Biochemist: This site on a polyketide cyclase from Terasakiella mixes greasy methionines and aromatic rings with acidic side chains, spread over loops, strands and helices. How does a nanobody cover the hydrophobic parts without leaving polar groups unpaired?

The target sequence is: MYVNSKSLTVNVSAEKLFNFLSTPENLPKWAINYCHSIQKDGDVYRIHGPMGESYFHIKADAQSGVIDMYGGSSKDTLHPFPSRVVTLPDGSAHLTMTCVMMEDLSEDDIKKLEQSFAEEFDMLRQQVTA

The starting nanobody is: QVQLQESGGGLVQAGGSLRLSCAASGTTSRIKAMGWYRQAPGKERELVAGINDVGSTSYADSVKSRFTISRDNAKNTVYLQMNSLKPEDTAVYYCAALINPMGGIEYWGQGTQVTVSS

Computed backbone of the complex, before any changes:
């Protein structure tokens, strides 16, 4: 089992960061290694990514700052990407996001995944501070 | 960890057909999707076709109805049948495999040249 938590602090309000992340249409602006385009399809979203189509859903609560993202090839078996946005004492926003995978990843897999997360968090910072 | 070997490229006349193959080896049980990208000189690499672990397929608009992706699960091999080839299909074709459905863990082949002459 692989578990890794990543964090990002940005000098914007928690409300701004939360609203950006909890808006599915913004996904291709920052999650560039996962989502090239996204379209609403009833109660779910369809993503076109690196190898084609998958399903996507967000469950978010502005009061707690919780943003639970779900993705996968099947509507019945979605993988959670839990996150939370909080306000720091200086008024800046702090995000934590956790990746959980059931299988053991190789060292090369972990390197690729961590590089992808770093790239996407850089994009997220750019998007919300522009 | 995952190795990808393309074959089937070459020179063909416009209107002709080619079939590309990509054999996966190594820890192939972890592959969630496979597909084909292509890159023409001076252009960005683009997705051509993909097939995921539940058999769903995707195609670029420029190749839709002319190209067909398929998978032989017993051989861990994907195929790209390319019909009605045009000079603009000339590119290096790369096989790719995705381990993580959320992206970021991708393995690539070395590429095979497809050249379509008019």
């Amino acid at each position: 089992m692989y578990v890794n938590s990543k964090s990002l602090t940005v000098n914007v309000s928690a409300e701004k960061l939360f609203n950006f992340l909890s808006t599915p249409e913004n996904l291709p602006k920052w999650a560039i290694n996962y989502c090239h385009s996204i379209q609403k399809d009833g109660d779910v979203y369809r993503i076109h990514g690196p190898m084609g189509e998958s399903y996507f859903h967000i469950k978010a609560d502005a009061q707690s700052g919780v943003i639970d993202m779900y993705g996968g090839s099947s509507k019945d078996t979605l993988h959670p990407f839990p996150s939370r946005v909080v306000t720091l004492p200086d008024g800046s926003a702090h995000l934590t996001m956790t990746c959980v995978m059931m299988e053991d990843l190789s060292e090369d897999d972990i390197k690729k995944l961590e590089q992808s997360f770093a790239e996407e968090f850089d994009m997220l910072r750019q998007q919300v501070t522009a | 960890q995952v190795q990808l070997q393309e074959s089937g490229g070459g020179l063909v006349q416009a209107g002709g057909s080619l079939r590309l193959s990509c054999a996966a080896s190594g820890t192939t049980s972890r592959i969630k999707a496979m597909g084909w990208y292509r890159q023409a000189p001076g252009k960005e690499r683009e997705l051509v076709a993909g097939i995921n672990d539940v058999g769903s397929t995707s195609y670029a608009d420029s190749v839709k109805s002319r190209f067909t992706i398929s998978r032989d699960n017993a051989k861990n091999t994907v195929y790209l049948q390319m019909n009605s080839l045009k000079p603009e299909d000339t590119a290096v074709y790369y096989c790719a495999a995705l381990i993580n459905p959320m992206g970021g863990i991708e393995y690539w082949g070395q590429g095979t040249q497809v050249t379509v002459s008019s």

Structural biologist: We can compare substitutions round by round against the reference, the best design so far, keeping them only when they rank better. All structures and binding outcomes here are computed, not measured. Numbering runs sequentially along each chain rather than following an antibody scheme.

Biochemist: What happens with I51M in CDR2 and P101S in CDR3?

Structural biologist: Binder Ile51 only grazes target Met51, as Pro101 does target Tyr34. Predicted binding is essentially unchanged, so the reference stays. The new methionine makes a backbone-to-backbone hydrogen bond with target Met51, but binder Asp53 loses its bond to target Ser73. The two effects may cancel.

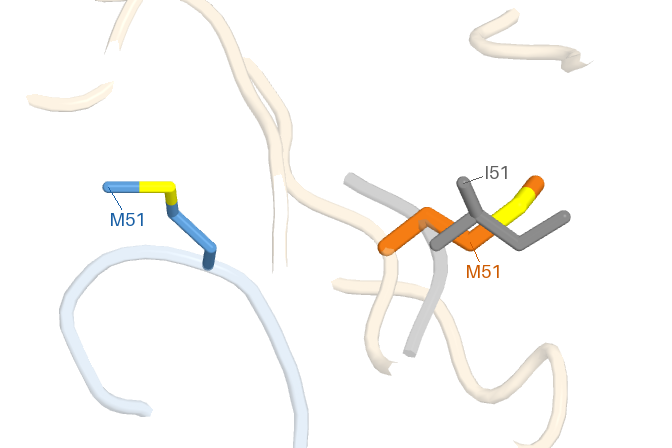
I51M beside target Met51, with the old side chain gray, the new one orange and the target blue, as in all close-ups. Only one of the repeated predictions is pictured each time, with dashes for its possible hydrogen bonds; only those that persist from model to model count as bonds in the text.

Biochemist: And N100P with P101I?

Structural biologist: In CDR3, Asn100 rests against target Met101, while Pro101 brushes target Tyr34. Computed binding goes down sharply, and the nanobody has no reliable placement. Proline restricts the backbone, so moving it along by one position may distort the loop.

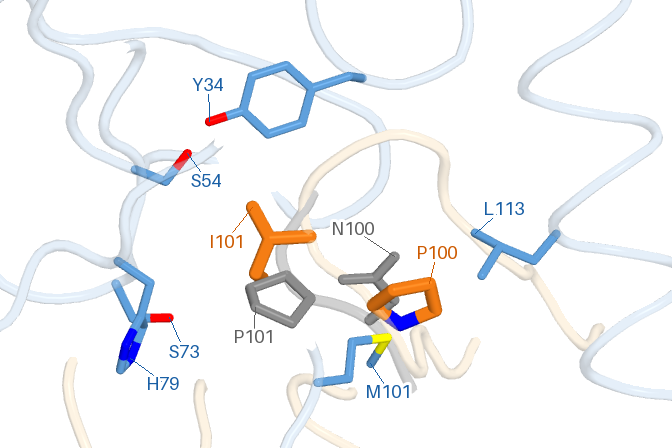
N100P and P101I, with target residues including Tyr34 and Met101.

Biochemist: What about A96V and Y107A, at opposite ends of CDR3?

Structural biologist: Ala96 touches target Met51. Tyr107 hydrogen-bonds to target Asp109 and lies against target Lys112. This variant ranks worse. Valine keeps the methionine contact, but alanine makes no lasting contact, so losing the tyrosine's ring and hydroxyl is the likelier cause.

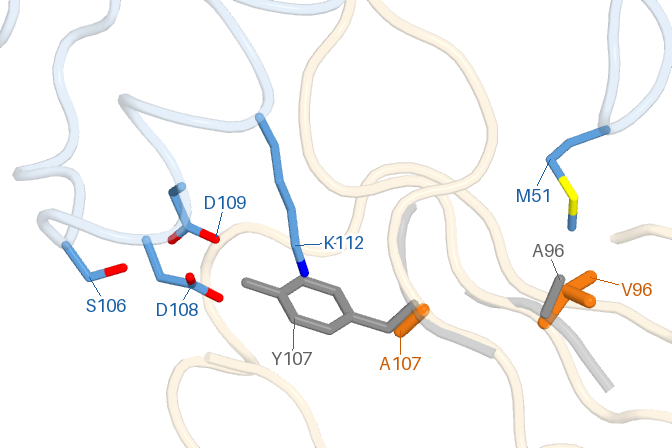
A96V and Y107A, with target Met51, Asp109 and Lys112.

Biochemist: How do N52G and I105Y fare?

Structural biologist: Asn52 in CDR2 skims target Glu53 and Ser73, and Ile105 in CDR3 nestles against target Leu105, Asp109 and Leu113. Predicted binding is greatly reduced, leaving no trustworthy pose. Tyrosine may be too bulky for that space, or glycine may loosen CDR2.

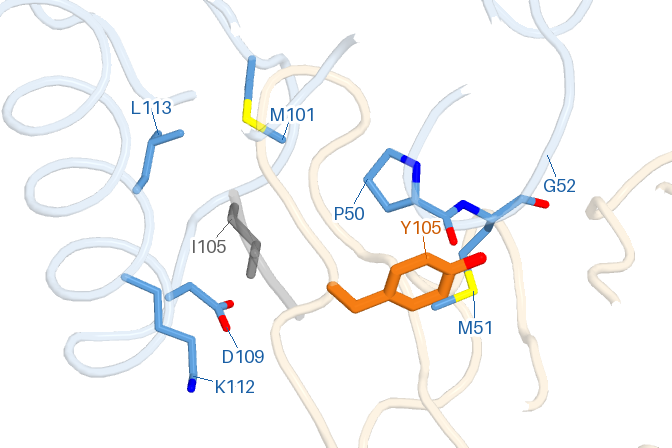
I105Y laid onto the earlier design's pose, with target Met101, Asp109, Lys112 and Leu113.

Biochemist: The next round pairs D53N with Y107I.

Structural biologist: Asp53 hydrogen-bonds to target Ser73, and Tyr107 to target Asp109. The pair ranks far worse. The model is too uncertain to show new contacts, though isoleucine cannot replace the tyrosine's side-chain hydrogen bond, which may contribute.

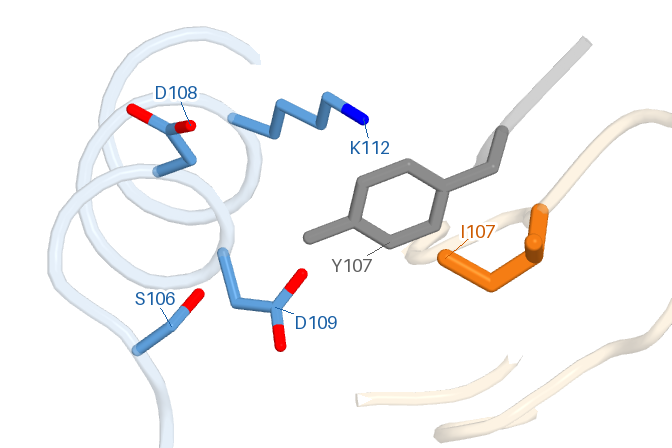
Y107I near target Asp108, Asp109 and Lys112.

Biochemist: What do A97E and Y107N do?

Structural biologist: Ala97 in CDR3 has only glancing contact with target Met51, while Tyr107 engages target Asp109 and Lys112. Computed binding goes down steeply, with no dependable pose. Glutamate may bring charge into a tight space, and asparagine lacks the tyrosine's reach.

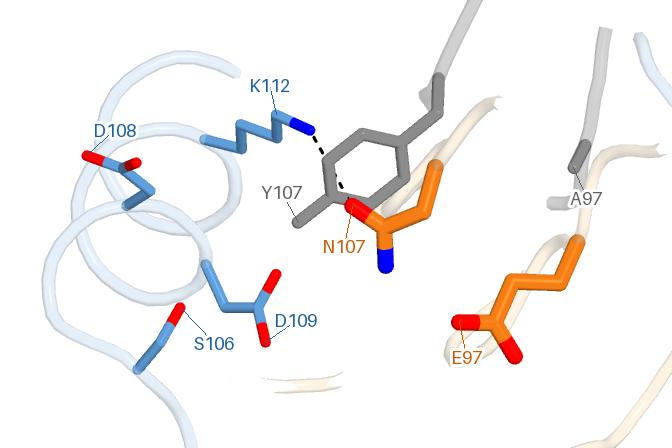
A97E and Y107N, with target Asp108, Asp109 and Lys112.

Biochemist: And A96M together with I105N?

Structural biologist: Ala96 sits against target Met51, and Ile105 against the patch around target Leu105 and Leu113. Predicted binding is reduced, and the docking becomes uncertain. Crowding by the longer methionine and a polar amide facing leucines are both plausible causes.

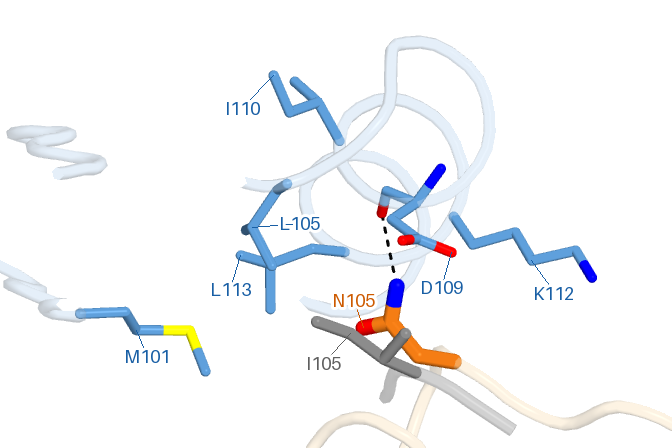
I105N among target Leu105, Asp109 and Leu113.

Biochemist: What follows from S58Q and Y107W?

Structural biologist: Ser58 in CDR2 hydrogen-bonds to the backbone of target Glu53, and Tyr107 meets target Asp109 and Lys112. The design ranks worse. Tryptophan preserves both of the tyrosine's interactions, whereas glutamine gives up the backbone bond and leans on target His48 and Gly52. That points tentatively to the loss of serine.

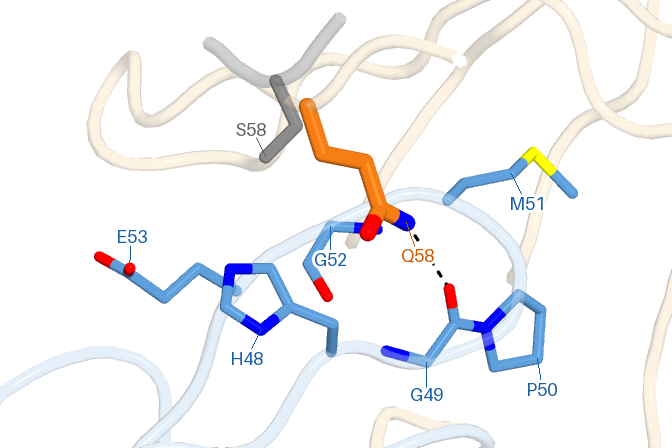
S58Q beside target His48, Gly52 and Glu53.

Biochemist: How about N100W with Y107R?

Structural biologist: Asn100 contacts target Met101, and Tyr107 still has target Asp109 and Lys112 as partners. Computed binding goes down. Tryptophan reaches target Phe81, Cys99 and Met101, and arginine forms a salt bridge with Asp109. However, arginine also puts positive charge near Lys112, which may offset those gains.

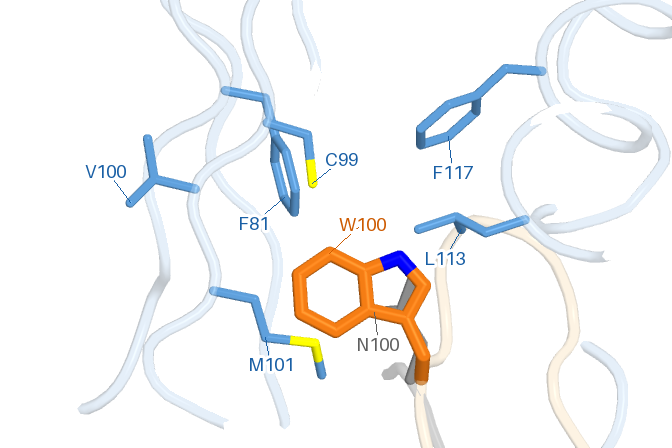
N100W with target Phe81, Cys99 and Met101.

Biochemist: Then come G104E and I105L.

Structural biologist: Gly104 in CDR3 lightly touches target Asn33, Lys112, Leu113 and Ser116, while Ile105 rests on the target's leucine patch. Predicted binding is reduced, and no convincing pose emerges. Glutamate may fit poorly beside an acidic helix, or leucine's different branching may spoil the packing.

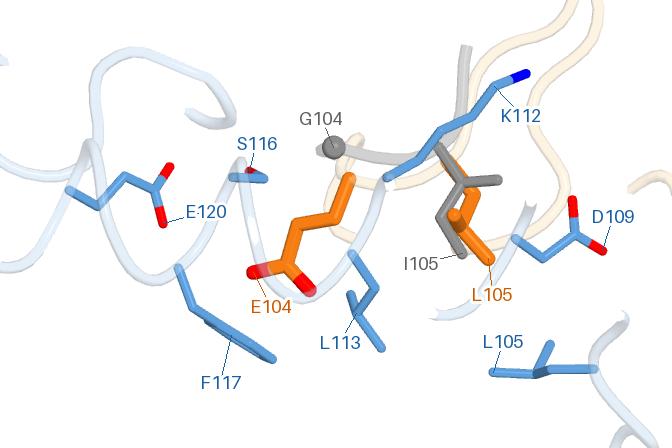
G104E and I105L, with target Lys112, Leu113, Ser116 and Glu120.

Biochemist: What happens with R30S and E106D?

Structural biologist: Arg30 in CDR1 forms a salt bridge with target Asp109, and the backbone of Glu106 in CDR3 hydrogen-bonds to target Lys112. This variant ranks better and becomes the reference. Binder Ser30 and Thr27 now hydrogen-bond to Asp109, and binder Ile99 also contacts it. Asp106 keeps the backbone bond and settles against Lys112. Although binder Ala96 and Ile105 lose some packing, the shorter side chains may let the loops seat more comfortably.

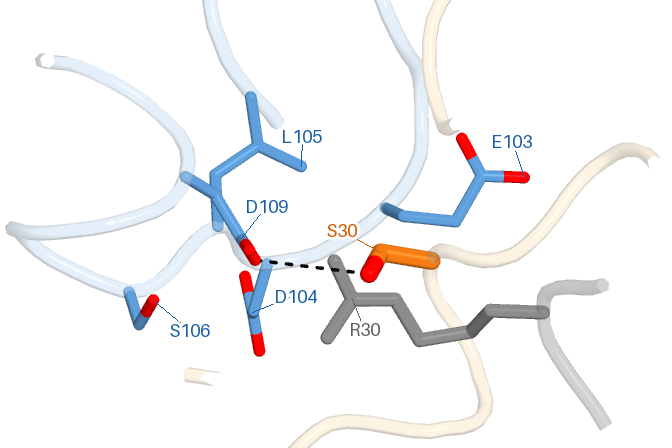
R30S near target Glu103, Asp104 and Asp109.

Biochemist: From there, what about G35K and L98Y?

Structural biologist: Gly35 in CDR1 just reaches target Met51, and Leu98 in CDR3 presses against it. Computed binding goes down by a large margin, with no reliable placement. Two larger side chains, one of them charged, probably leave too little room for that methionine.

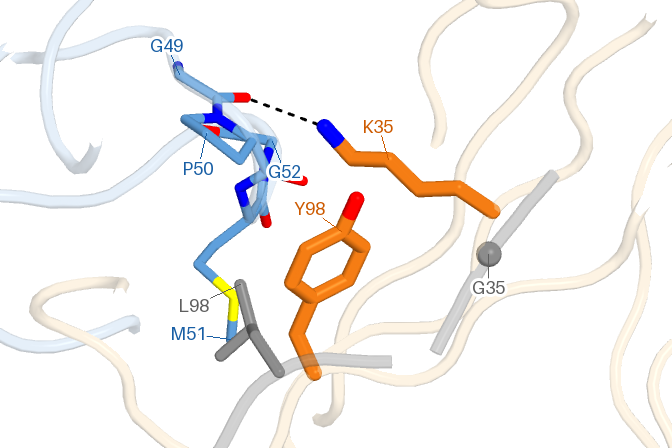
G35K and L98Y around target Pro50 and Met51.

Biochemist: And L98D with I99L?

Structural biologist: Leu98 lies against target Met51, and Ile99 against target Asp109 and Leu113. Predicted binding is improved, and both substitutions carry forward. The new residues hardly touch the target, but the pose shifts. Binder Ser29 meets target Glu103, binder Asn52 bonds to the backbone of target Ser73, and binder Ala96 regains Met51, while the CDR1 hydrogen bonds to Asp109 disappear. The local contacts don't explain the gain, so it may come from the repositioning.

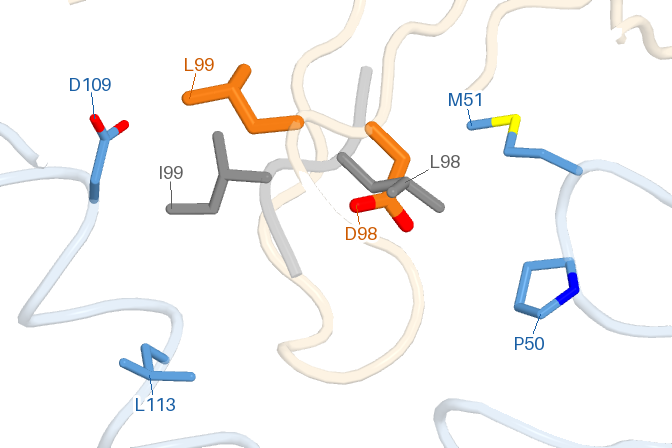
L98D and I99L, with target Pro50, Met51, Asp109 and Leu113.

Biochemist: What do L99F and I105L give?

Structural biologist: Leu99 grazes target Glu103 and Asp109, and Ile105 fits against target Leu105, Asp109, Lys112 and Leu113. The result ranks worse. Phenylalanine only brushes target Met101, and the new leucine trades Leu113 for Met101. Binder Pro101 and Met102 also lose contacts, suggesting that CDR3 sits less well.

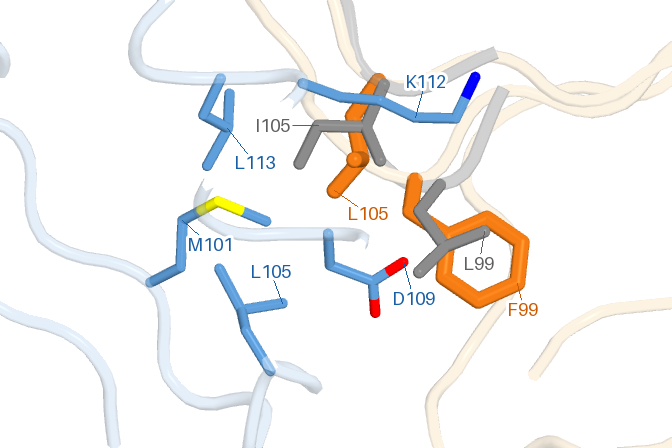
L99F and I105L, with target Met101, Leu105 and Leu113.

Biochemist: How does the round with G104S and D106F turn out?

Structural biologist: Gly104 scarcely touches target Lys112 and Ser116, and Asp106 bonds to Lys112 through its own backbone. Computed binding goes up, making this the reference. Serine contacts target Asn33 and hydrogen-bonds to its backbone. Phenylalanine retains the Lys112 bond while covering target Pro50 and Met51. Either the added polar link or the buried hydrophobic surface could account for the gain.

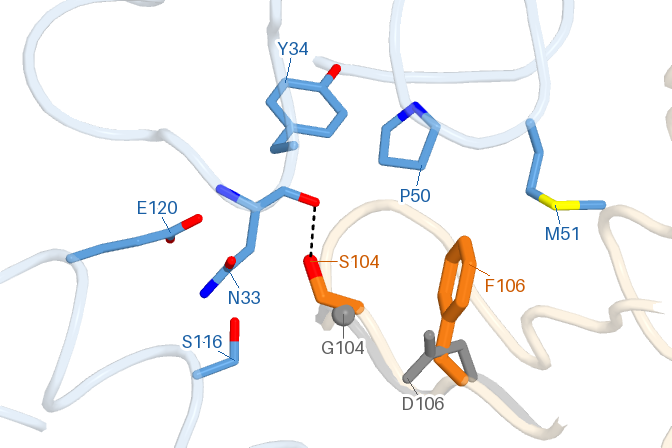
G104S and D106F, with target Asn33, Pro50 and Met51.

Biochemist: What about P101I with G103A?

Structural biologist: Pro101 skims target Tyr34, and Gly103 skims target Met101, Leu113 and Ser116. Predicted binding is about the same, so neither substitution is kept. Isoleucine gains packing against target Tyr34, Ser54 and Ser73, while alanine's contacts stay marginal. Lost hydrogen bonds, from binder Ser29 and Asn100 to target Asp104 and Glu103 respectively, may balance that. Since P101I is tolerated here, N100P looks the likelier culprit in their earlier pairing.

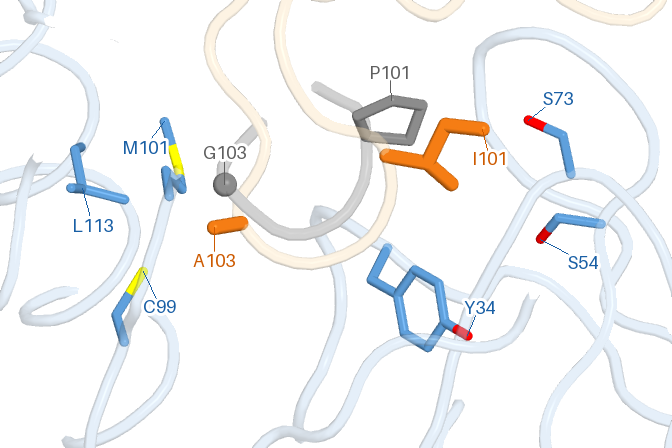
P101I and G103A, with target Tyr34, Ser73 and Met101.

Biochemist: And G103E with F106G?

Structural biologist: Gly103 lies near target Leu113, and Phe106 covers target Pro50 and Met51. This design ranks far worse. Glycine gives up that cover, while glutamate pushes against target Leu113 and Phe117, close to the like charge of target Glu120. Lost packing and repulsion probably both matter.

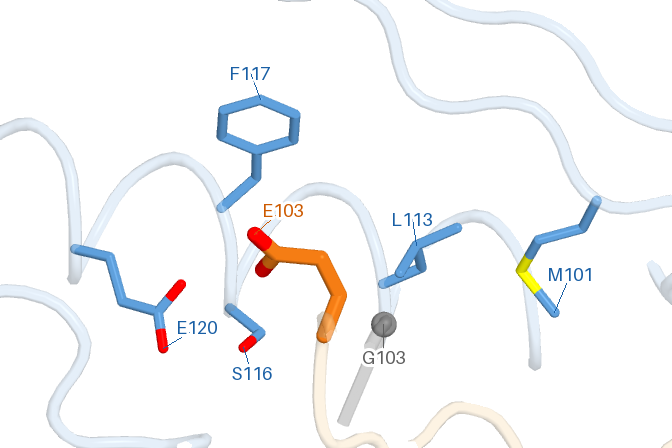
G103E near target Leu113, Phe117 and Glu120.

Biochemist: What happens with N52V and S58F?

Structural biologist: Asn52 and Ser58 hydrogen-bond to the target backbone at Ser73 and Glu53, respectively. Predicted binding is strongly reduced. Valine still touches Ser73 and phenylalanine lies on target His48 and Gly52, but both bonds are gone, and binder Asp53 and Val54 lose their hold on Ser73. This edge appears to need polar partners.

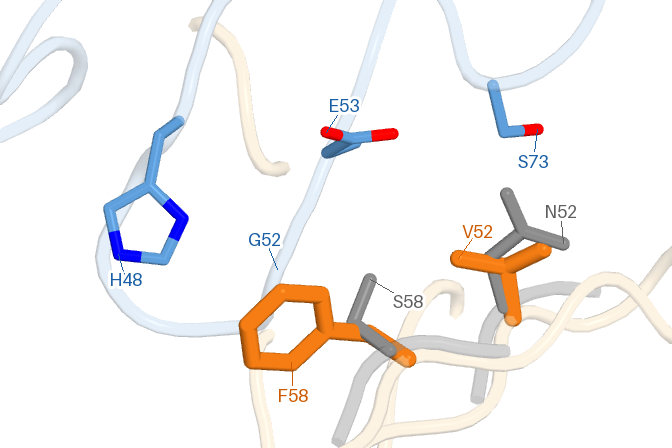
N52V and S58F, with target His48, Gly52, Glu53 and Ser73.

Biochemist: Which design comes out best overall?

Structural biologist: The one carrying R30S, L98D, I99L, G104S and E106F, the last by way of aspartate. It ranks far better than the start, and its interface is predicted with confidence.

Its sequence is: QVQLQESGGGLVQAGGSLRLSCAASGTTSSIKAMGWYRQAPGKERELVAGINDVGSTSYADSVKSRFTISRDNAKNTVYLQMNSLKPEDTAVYYCAADLNPMGSIFYWGQGTQVTVSS

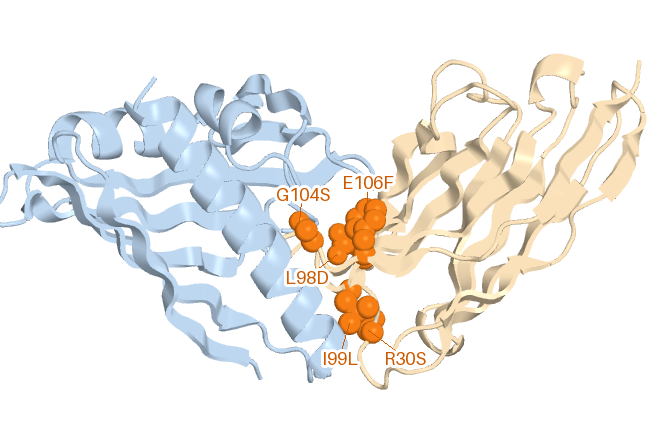
The final complex, with the target pale blue, the binder pale orange and side chains that differ from the start as orange spheres.

Biochemist: So what does this target want from a binder?

Structural biologist: The predictions favor closely fitted hydrophobic contacts bordered by hydrogen bonds. Around target Met51, that means small binder residues, Ala33 and Ala96, with aromatic Phe106 as cover. Binder Met102 supplies a flexible hydrophobic chain for target Tyr34 and Phe81. Along the target's helix, binder Ile105 provides branched packing, and Tyr107 offers a hydroxyl to Asp109 and a ring to Lys112. Compact polar binder residues, Ser29, Asn52, Ser58 and Ser104, pair with the target's backbone.

The predictions disfavor crowding target Met51, replacing binder Ile105 or Tyr107, and making the polar CDR2 contacts hydrophobic. They also argue against proline at binder position 100 and glutamate at 103 or 104. Because the substitutions came in pairs, each single-position preference remains an inference.